Antibody design against a clostridial thermal regulator

A tyrosine on a helix sits amid this site on the lineage-specific thermal regulator protein from Clostridia, with a pair of strands and their charged connecting loop alongside. The structures and binding effects described here are computed predictions, not laboratory results.

Target sequence: MVNILTSKDSFKFRIVELILLAMLKNEDKYGYQISQEVSDLSNGYLCLKEGSMYPVLYKLMEKGYIKSRTEKIGEKRTRVYYHLEDSGREYLKETKSNYINNVKIICKIAEISKDELFSSET

Starting antibody Fv: VH: EVQLVESGAEVKKPGASVKVSCKASGYIFLQYAMHWVRQAPGQRLEWMGWILPINGETKYSQKFQDRVTITRDTSASTAYMELSSLRSEDTAIYYCARPPPNEDGDPDIIRLDALEYWGQGTLVTVSS VL: QSALTQPASVSGSPGQSITISCTGTSSDIGGFDYVSWFQQHPGKAPKLMLYDVSKRASGVSSRFSGSKSGNTASLTISGLQAEDEADYYCSSLTSSSTIVFGGGTKLTVL

Here is the predicted structure of the unmutated complex.
């Protein structure tokens, strides 16, 4: 089931969704931390901008997959941390499986071989 | 543009409750605290409490903590203040107010003071 | 917690400078730099003038300045104008992350 034909934002949303769920798998993180870690892991090729990242975080919270907590920073400010709920861990498995299937379908249509996909010379 | 639009004036009898709404627009509701402040006629401003819409966390003034409940509806970008066991002394204008953004622009850092935007105020009159 | 202490009224003539004081405790003004000042004309909502002791809110004239020493914050209005006649309130964040307001000061421009 491929959703990329309905909206570019819908396809981008699913990719960002997978990344956010995966980044929260092992510990709670704040938004800037997630953005920085994704940049580090991708050697700067992926940049989760505020306009892309926060709508997805808020949607995942609305669905109950992520919750937030706050920690006080001095007296006048609080910082929001995000936490992956158990239901979100199950959804991560589903999201990962769907992404794998989408990649396989696209590779079949575009005639991308396994060697091409994993080649370091591309 | 940031706007905070409050519900209309209310007339209540002693012992009743009132619930005032504050609909936010022009900004991302989940990224800011929302405060409630009241002012009785000819009296000073009184802080009642704040809510963090992102998770519903609240902090209340000691004066009001036994009678005030602040809530929000994130899908409607609306905060609510409910004051119970009303007395004539609760006759006042009730304001919602929002702090400015954090200076560095980090949306995950929520400022708890410096009330930059204010609703138009809701007059609540308590009389028999 | 008690209100911050402000003078009940101050007055000045056009062109003069005036200062409004706001005194608290070590749990609010004395302990932190989170003092705000509000202007309120009759029948209107308060307007934020200054925050973080001395930082002017957007669109606020440079005639308004703020300072703090110990437990006392001060709002200074230079070049006083008729439209500055209003009620002025200070506020501070407390060590318990609550807000406390001053009692208010009526500024009269003579």
């Amino acid at each position: 089931m491929v959703n990329i034909l309905t909206s570019k934002d819908s396809f981008k949303f699913r990719i960002v969704e997978l990344i956010l769920l995966a980044m929260l798998k092992n510990e709670d993180k704040y938004g800037y931390q997630i953005s920085q870690e994704v940049s580090d892991l991708s050697n700067g090729y992926l940049c989760l901008k505020e306009g892309s990242m926060y709508p997805v975080l808020y949607k995942l919270m609305e669905k109950g997959y992520i919750k937030s907590r706050t920690e006080k920073i001095g007296e006048k400010r609080t910082r929001v941390y995000y936490h992956l709920e158990d239901s979100g861990r199950e959804y991560l498995k589903e999201t990962k499986s769907n992404y794998i299937n989408n990649v396989k379908i696209i590779c079949k249509i575009a005639e991308i071989s396994k060697d091409e996909l994993f080649s370091s010379e591309t | 543009e940031v706007q905070l639009v409050e519900s209309g004036a209310e007339v209540k009898k002693p012992g009743a409750s009132v619930k005032v709404s504050c609909k936010a627009s022009g900004y991302i509701f989940l990224q800011y605290a929302m405060h409630w402040v009241r002012q009785a006629p000819g009296q000073r401003l009184e802080w009642m409490g704040w809510i963090l819409p992102i998770n519903g966390e609240t902090k209340y003034s000691q004066k009001f903590q036994d009678r005030v409940t602040i809530t929000r509806d994130t899908s409607a970008s609306t905060a609510y203040m409910e004051l119970s066991s009303l007395r004539s002394e609760d006759t006042a204008i009730y304001y919602c107010a929002r702090p400015p953004p954090n200076e560095d622009g980090d949306p995950d850092i929520i400022r708890l003071d410096a009330l930059e935007y204010w609703g138009q105020g809701t007059l609540v009159t308590v009389s028999s | 917690q008690s209100a911050l202490t402000q003078p009940a009224s101050v007055s000045g003539s056009p062109g003069q400078s005036i200062t409004i004081s706001c005194t608290g405790t070590s749990s609010d003004i004395g302990g932190f730099d989170y003092v705000s000042w509000f202007q309120q004309h009759p029948g209107k909502a308060p307007k934020l003038m200054l925050y973080d002791v001395s930082k002017r809110a957007s669109g606020v004239s440079s005639r308004f300045s703020g300072s703090k020493s110990g437990n006392t914050a001060s709002l200074t209005i230079s070049g006083l104008q008729a439209e500055d006649e209003a009620d002025y309130y200070c506020s501070s964040l407390t060590s318990s992350s609550t807000i406390v307001f001053g009692g208010g000061t009526k500024l009269t421009v003579l």

H: and L: mark the antibody's heavy and light chains, each numbered sequentially, and unprefixed residues belong to the target. Each variant is compared with the parent sequence, the best design so far.

1. H:D108N alters a CDR-H3 aspartate that hydrogen-bonds to Y54, Y82 and the backbone of G31 and Y32, while its main chain pairs with V80. Is this variant predicted to bind more strongly or more weakly? Far more weakly, with no reliable placement on the target. Asparagine trades an acceptor oxygen for a donor group, probably upsetting the network without adding anything.

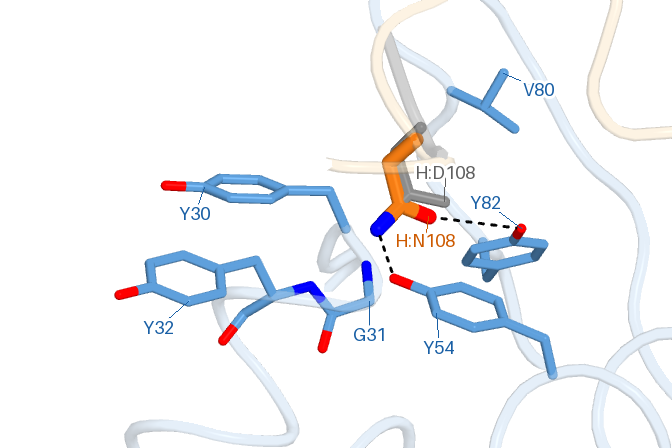
H:D108N near target G31, Y32, Y54 and Y82, with the old side chain gray, the new one orange and target residues blue. The close-ups each come from a single predicted structure, whose polar contacts are dashed; the text counts only contacts that most of the models share.

2. H:I109V shortens the next residue, which rests against I73 and R77. Is that a predicted gain, loss or wash? A wash. Valine keeps both contacts, so the extra carbon seems dispensable.

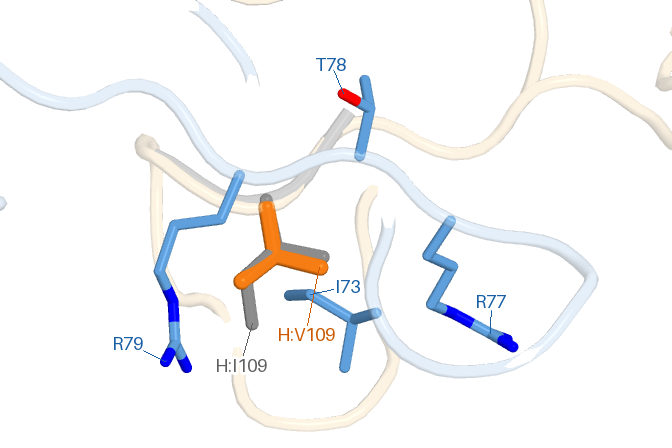
H:I109V beside target I73 and R77.

3. L:S95Y enlarges a CDR-L3 serine that only grazes K72 and E75. Is it harmful or helpful in the model? Neither, apparently. The tyrosine's backbone hydrogen-bonds to K72, but its ring finds no evident use.

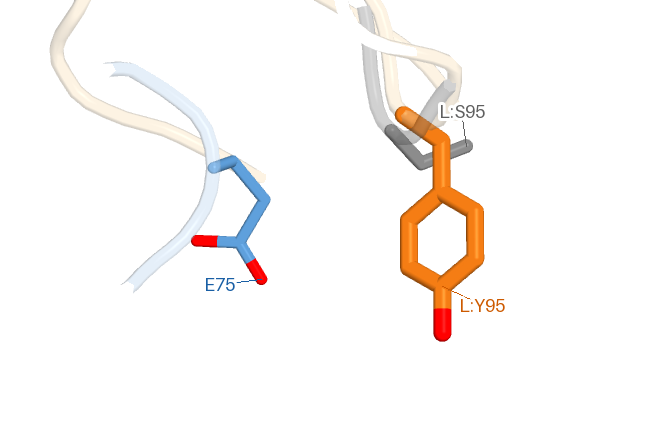
L:S95Y near target E75.

4. H:D108I puts a branched hydrocarbon where aspartate bonds to G31, Y32, Y54 and Y82. What happens to predicted binding? It suffers badly, and the complex becomes uncertain. Isoleucine has no side-chain hydrogen bonds to offer and presumably fits too poorly to compensate.

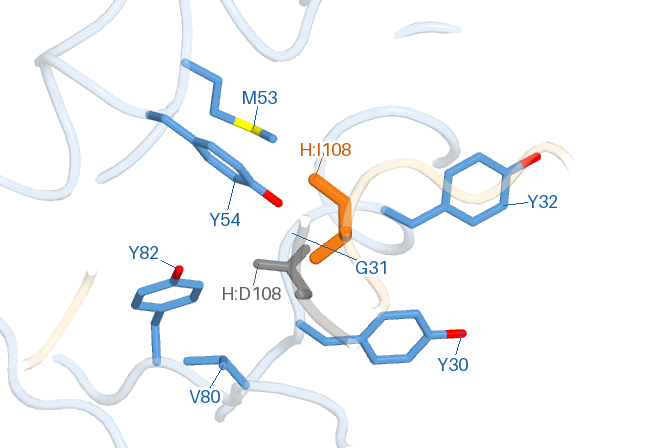
H:D108I among target G31, Y32, M53, Y54 and Y82.

5. H:D108T replaces the same aspartate, while L:S97H replaces a CDR-L3 serine bonded to the E75 backbone. Does the model show a gain, a loss or no change? A large loss, again without a trustworthy structure. The earlier results make position 108 the likelier cause, but the two effects cannot be separated.

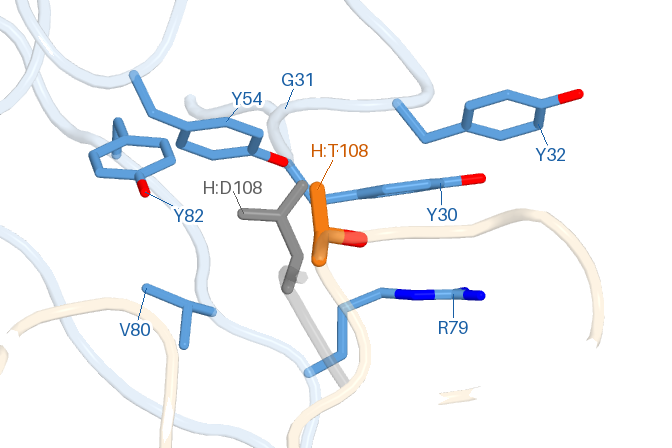
H:D108T near target G31, Y32, Y54 and Y82.

6. H:D108H brings a small polar ring into the aspartate's network around G31, Y32 and Y54. Should we expect a boost in binding? No, expect a steep decline, with no dependable binding geometry. Histidine can form hydrogen bonds, but perhaps cannot place them where these partners lie.

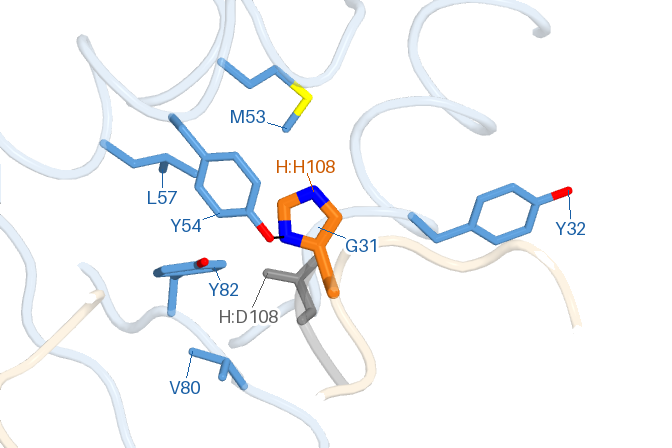
H:D108H among target G31, Y32, Y54 and Y82.

7. H:R111G removes a CDR-H3 arginine that presses against K76, another positive residue. Is the modelled binding stronger or weaker? Stronger. Glycine only brushes K76 and R77, and H:D104 gains a salt bridge with R77. Relief of charge repulsion is the likely reason, and H:G111 enters the parent sequence.

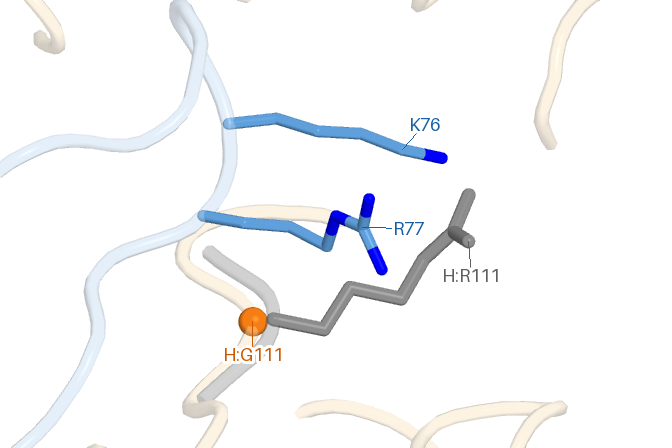
H:R111G beside target K76 and R77.

8. H:G111E gives an acidic side chain to that position, where glycine scarcely meets K76 and R77. Is this a computed gain, loss or wash? A gain. Glutamate forms salt bridges with both and lies against R77, although H:D113 loses contact with K76. The progression from positive to neutral to negative points to charge complementarity. H:E111 is carried forward.

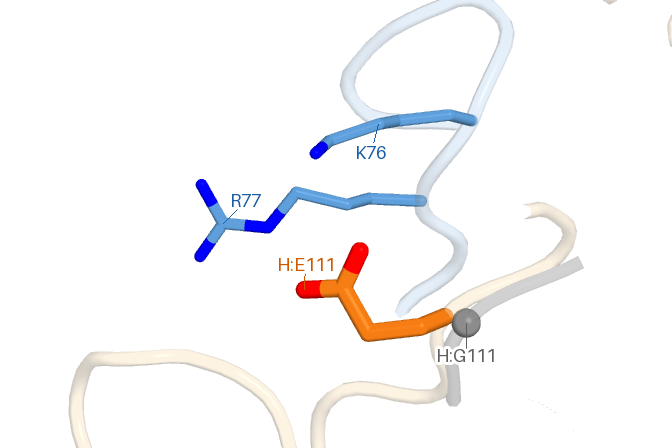
H:G111E beside target K76 and R77.

9. L:F32H changes a CDR-L1 ring that leans on E75. Does it hurt or help predicted binding? Neither, it seems. Histidine keeps the contact, suggesting that either ring serves. The parent sequence retains phenylalanine.

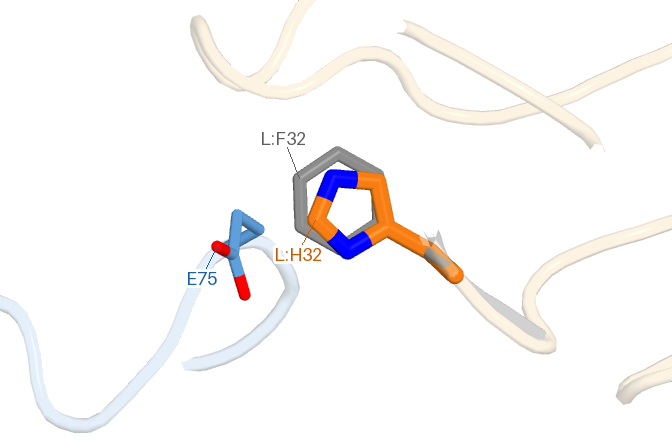
L:F32H next to target E75.

10. H:E57L replaces a CDR-H2 glutamate hydrogen-bonded to T70, and H:I110N replaces a CDR-H3 isoleucine that touches V80 and pairs backbones with T78. What does the pair do to modelled binding? It impairs it severely. Leucine touches T70 without bonding, and asparagine keeps the T78 pairing but loses V80. H:Q31 and L:S97 also lose their bonds to Y58 and E75. New contacts, from H:N55 to S68 and T70 and from H:I28 to E50, evidently do not compensate. Either substitution could be responsible.

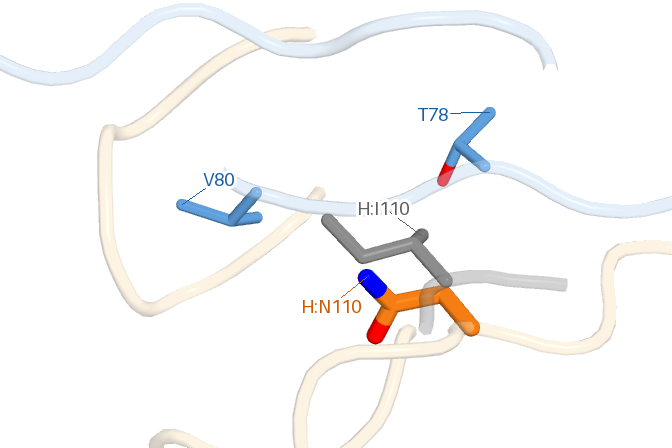
H:I110N near target T78 and V80.

11. H:D108Y replaces the aspartate bonded to G31, Y32 and Y54, and L:Y34L replaces a CDR-L1 tyrosine resting on K76. Is the prediction a gain, a loss or no change? A gain, and both join the parent sequence. H:Y108 nestles against G31, Y32, E50, M53 and Y54 and hydrogen-bonds to the E50 backbone, while L:L34 still touches K76. H:I28 gains contacts with E50, G51 and Y54. Lost are the aspartate's bonds and the links from H:Q31 to Y58, H:I54 to V80 and H:D104 to R77. Tyrosine may compensate through a size and reach that the earlier replacements lack. Neither substitution is tried alone, however, so the credit belongs to the pair.

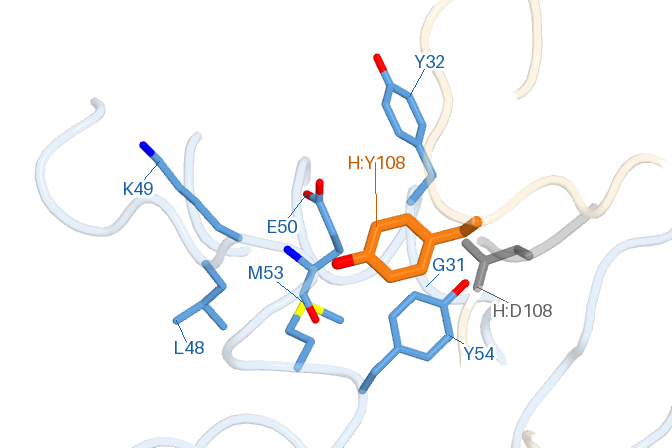
H:D108Y among target G31, Y32, E50, M53 and Y54.

12. H:E57T shortens the glutamate that touches and hydrogen-bonds to T70. Is a boost in binding expected? No, expect little change, so glutamate stays. Threonine preserves the bond, suggesting that a charge is unnecessary here. Contacts gained from H:N55 to T70 and L:S95 to K72 accompany one lost from L:L93 to E75.

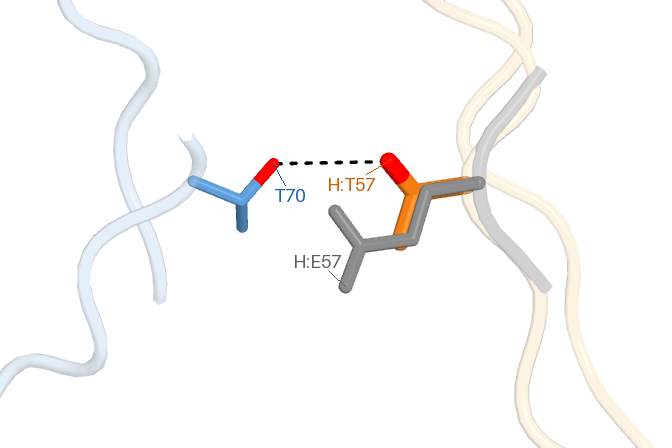
H:E57T next to target T70.

13. H:Q31F makes an aromatic residue of a CDR-H1 glutamine that now lies against Y54. Is predicted binding stronger or weaker? Much weaker, and the model cannot settle on a complex. The rigid ring might crowd Y54, but there are no reliable contacts to show the cause.

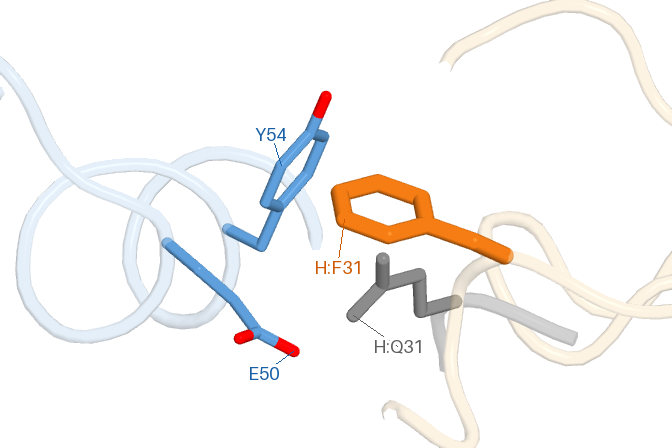
H:Q31F near target E50 and Y54.

14. H:P107E replaces a CDR-H3 proline that rests on E50 and hydrogen-bonds to Y54 through its backbone. Is that a modelled gain, loss or wash? A large loss. Both contacts survive, but glutamate brings a negative charge close to E50. Repulsion, perhaps with lost loop rigidity, probably outweighs the salt bridges gained from H:D104 to R77 and H:E111 to K76. L:L93 also slips off E75.

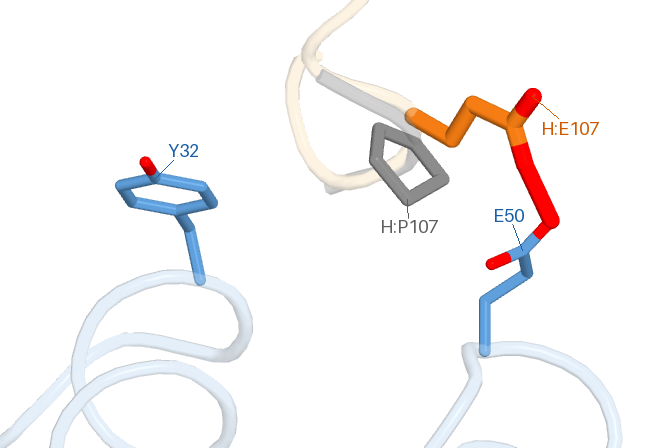
H:P107E near target Y32 and E50.

The best design is variant 11, which carries H:D108Y, H:R111E and L:Y34L and is predicted to bind far better than the starting antibody.

Final sequence: VH: EVQLVESGAEVKKPGASVKVSCKASGYIFLQYAMHWVRQAPGQRLEWMGWILPINGETKYSQKFQDRVTITRDTSASTAYMELSSLRSEDTAIYYCARPPPNEDGDPYIIELDALEYWGQGTLVTVSS VL: QSALTQPASVSGSPGQSITISCTGTSSDIGGFDLVSWFQQHPGKAPKLMLYDVSKRASGVSSRFSGSKSGNTASLTISGLQAEDEADYYCSSLTSSSTIVFGGGTKLTVL

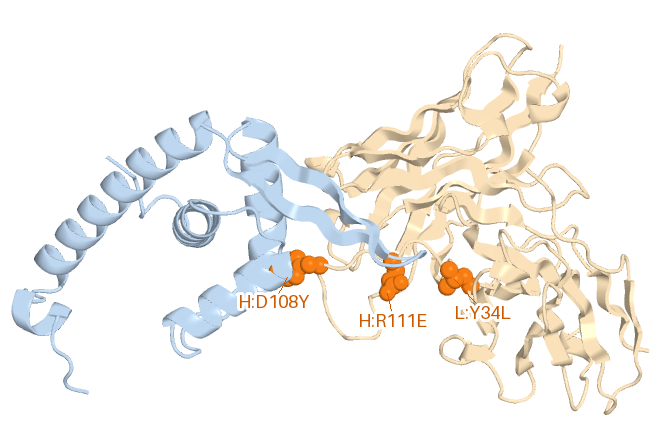
The final complex, with the target pale blue, the binder pale orange and side chains that differ from the start as orange spheres.

The predictions favor a binder whose CDR-H3 carries the interface. H:Y108, accompanied by L:L34, fills the space among G31, Y32, E50, M53 and Y54. Aspartate also serves at 108, whereas variants with asparagine, isoleucine, threonine or histidine fare much worse. Position H:111 prefers an acid facing K76 and R77, and L:D52 supplies another acid for K76. The backbones of H:I110 and H:L112 pair with T78 and K76.

Around this core, the models favor keeping H:I28, H:L30 and H:I54 as hydrophobic cover for the helix bearing Y54 and Y58, and a hydrogen-bonding residue at H:57 for T70. H:109, L:32 and L:95 tolerate the substitutions tried. The predictions argue against a positive charge at H:111, glutamate in place of H:P107 beside E50, phenylalanine at H:31, and the combination of H:E57L with H:I110N.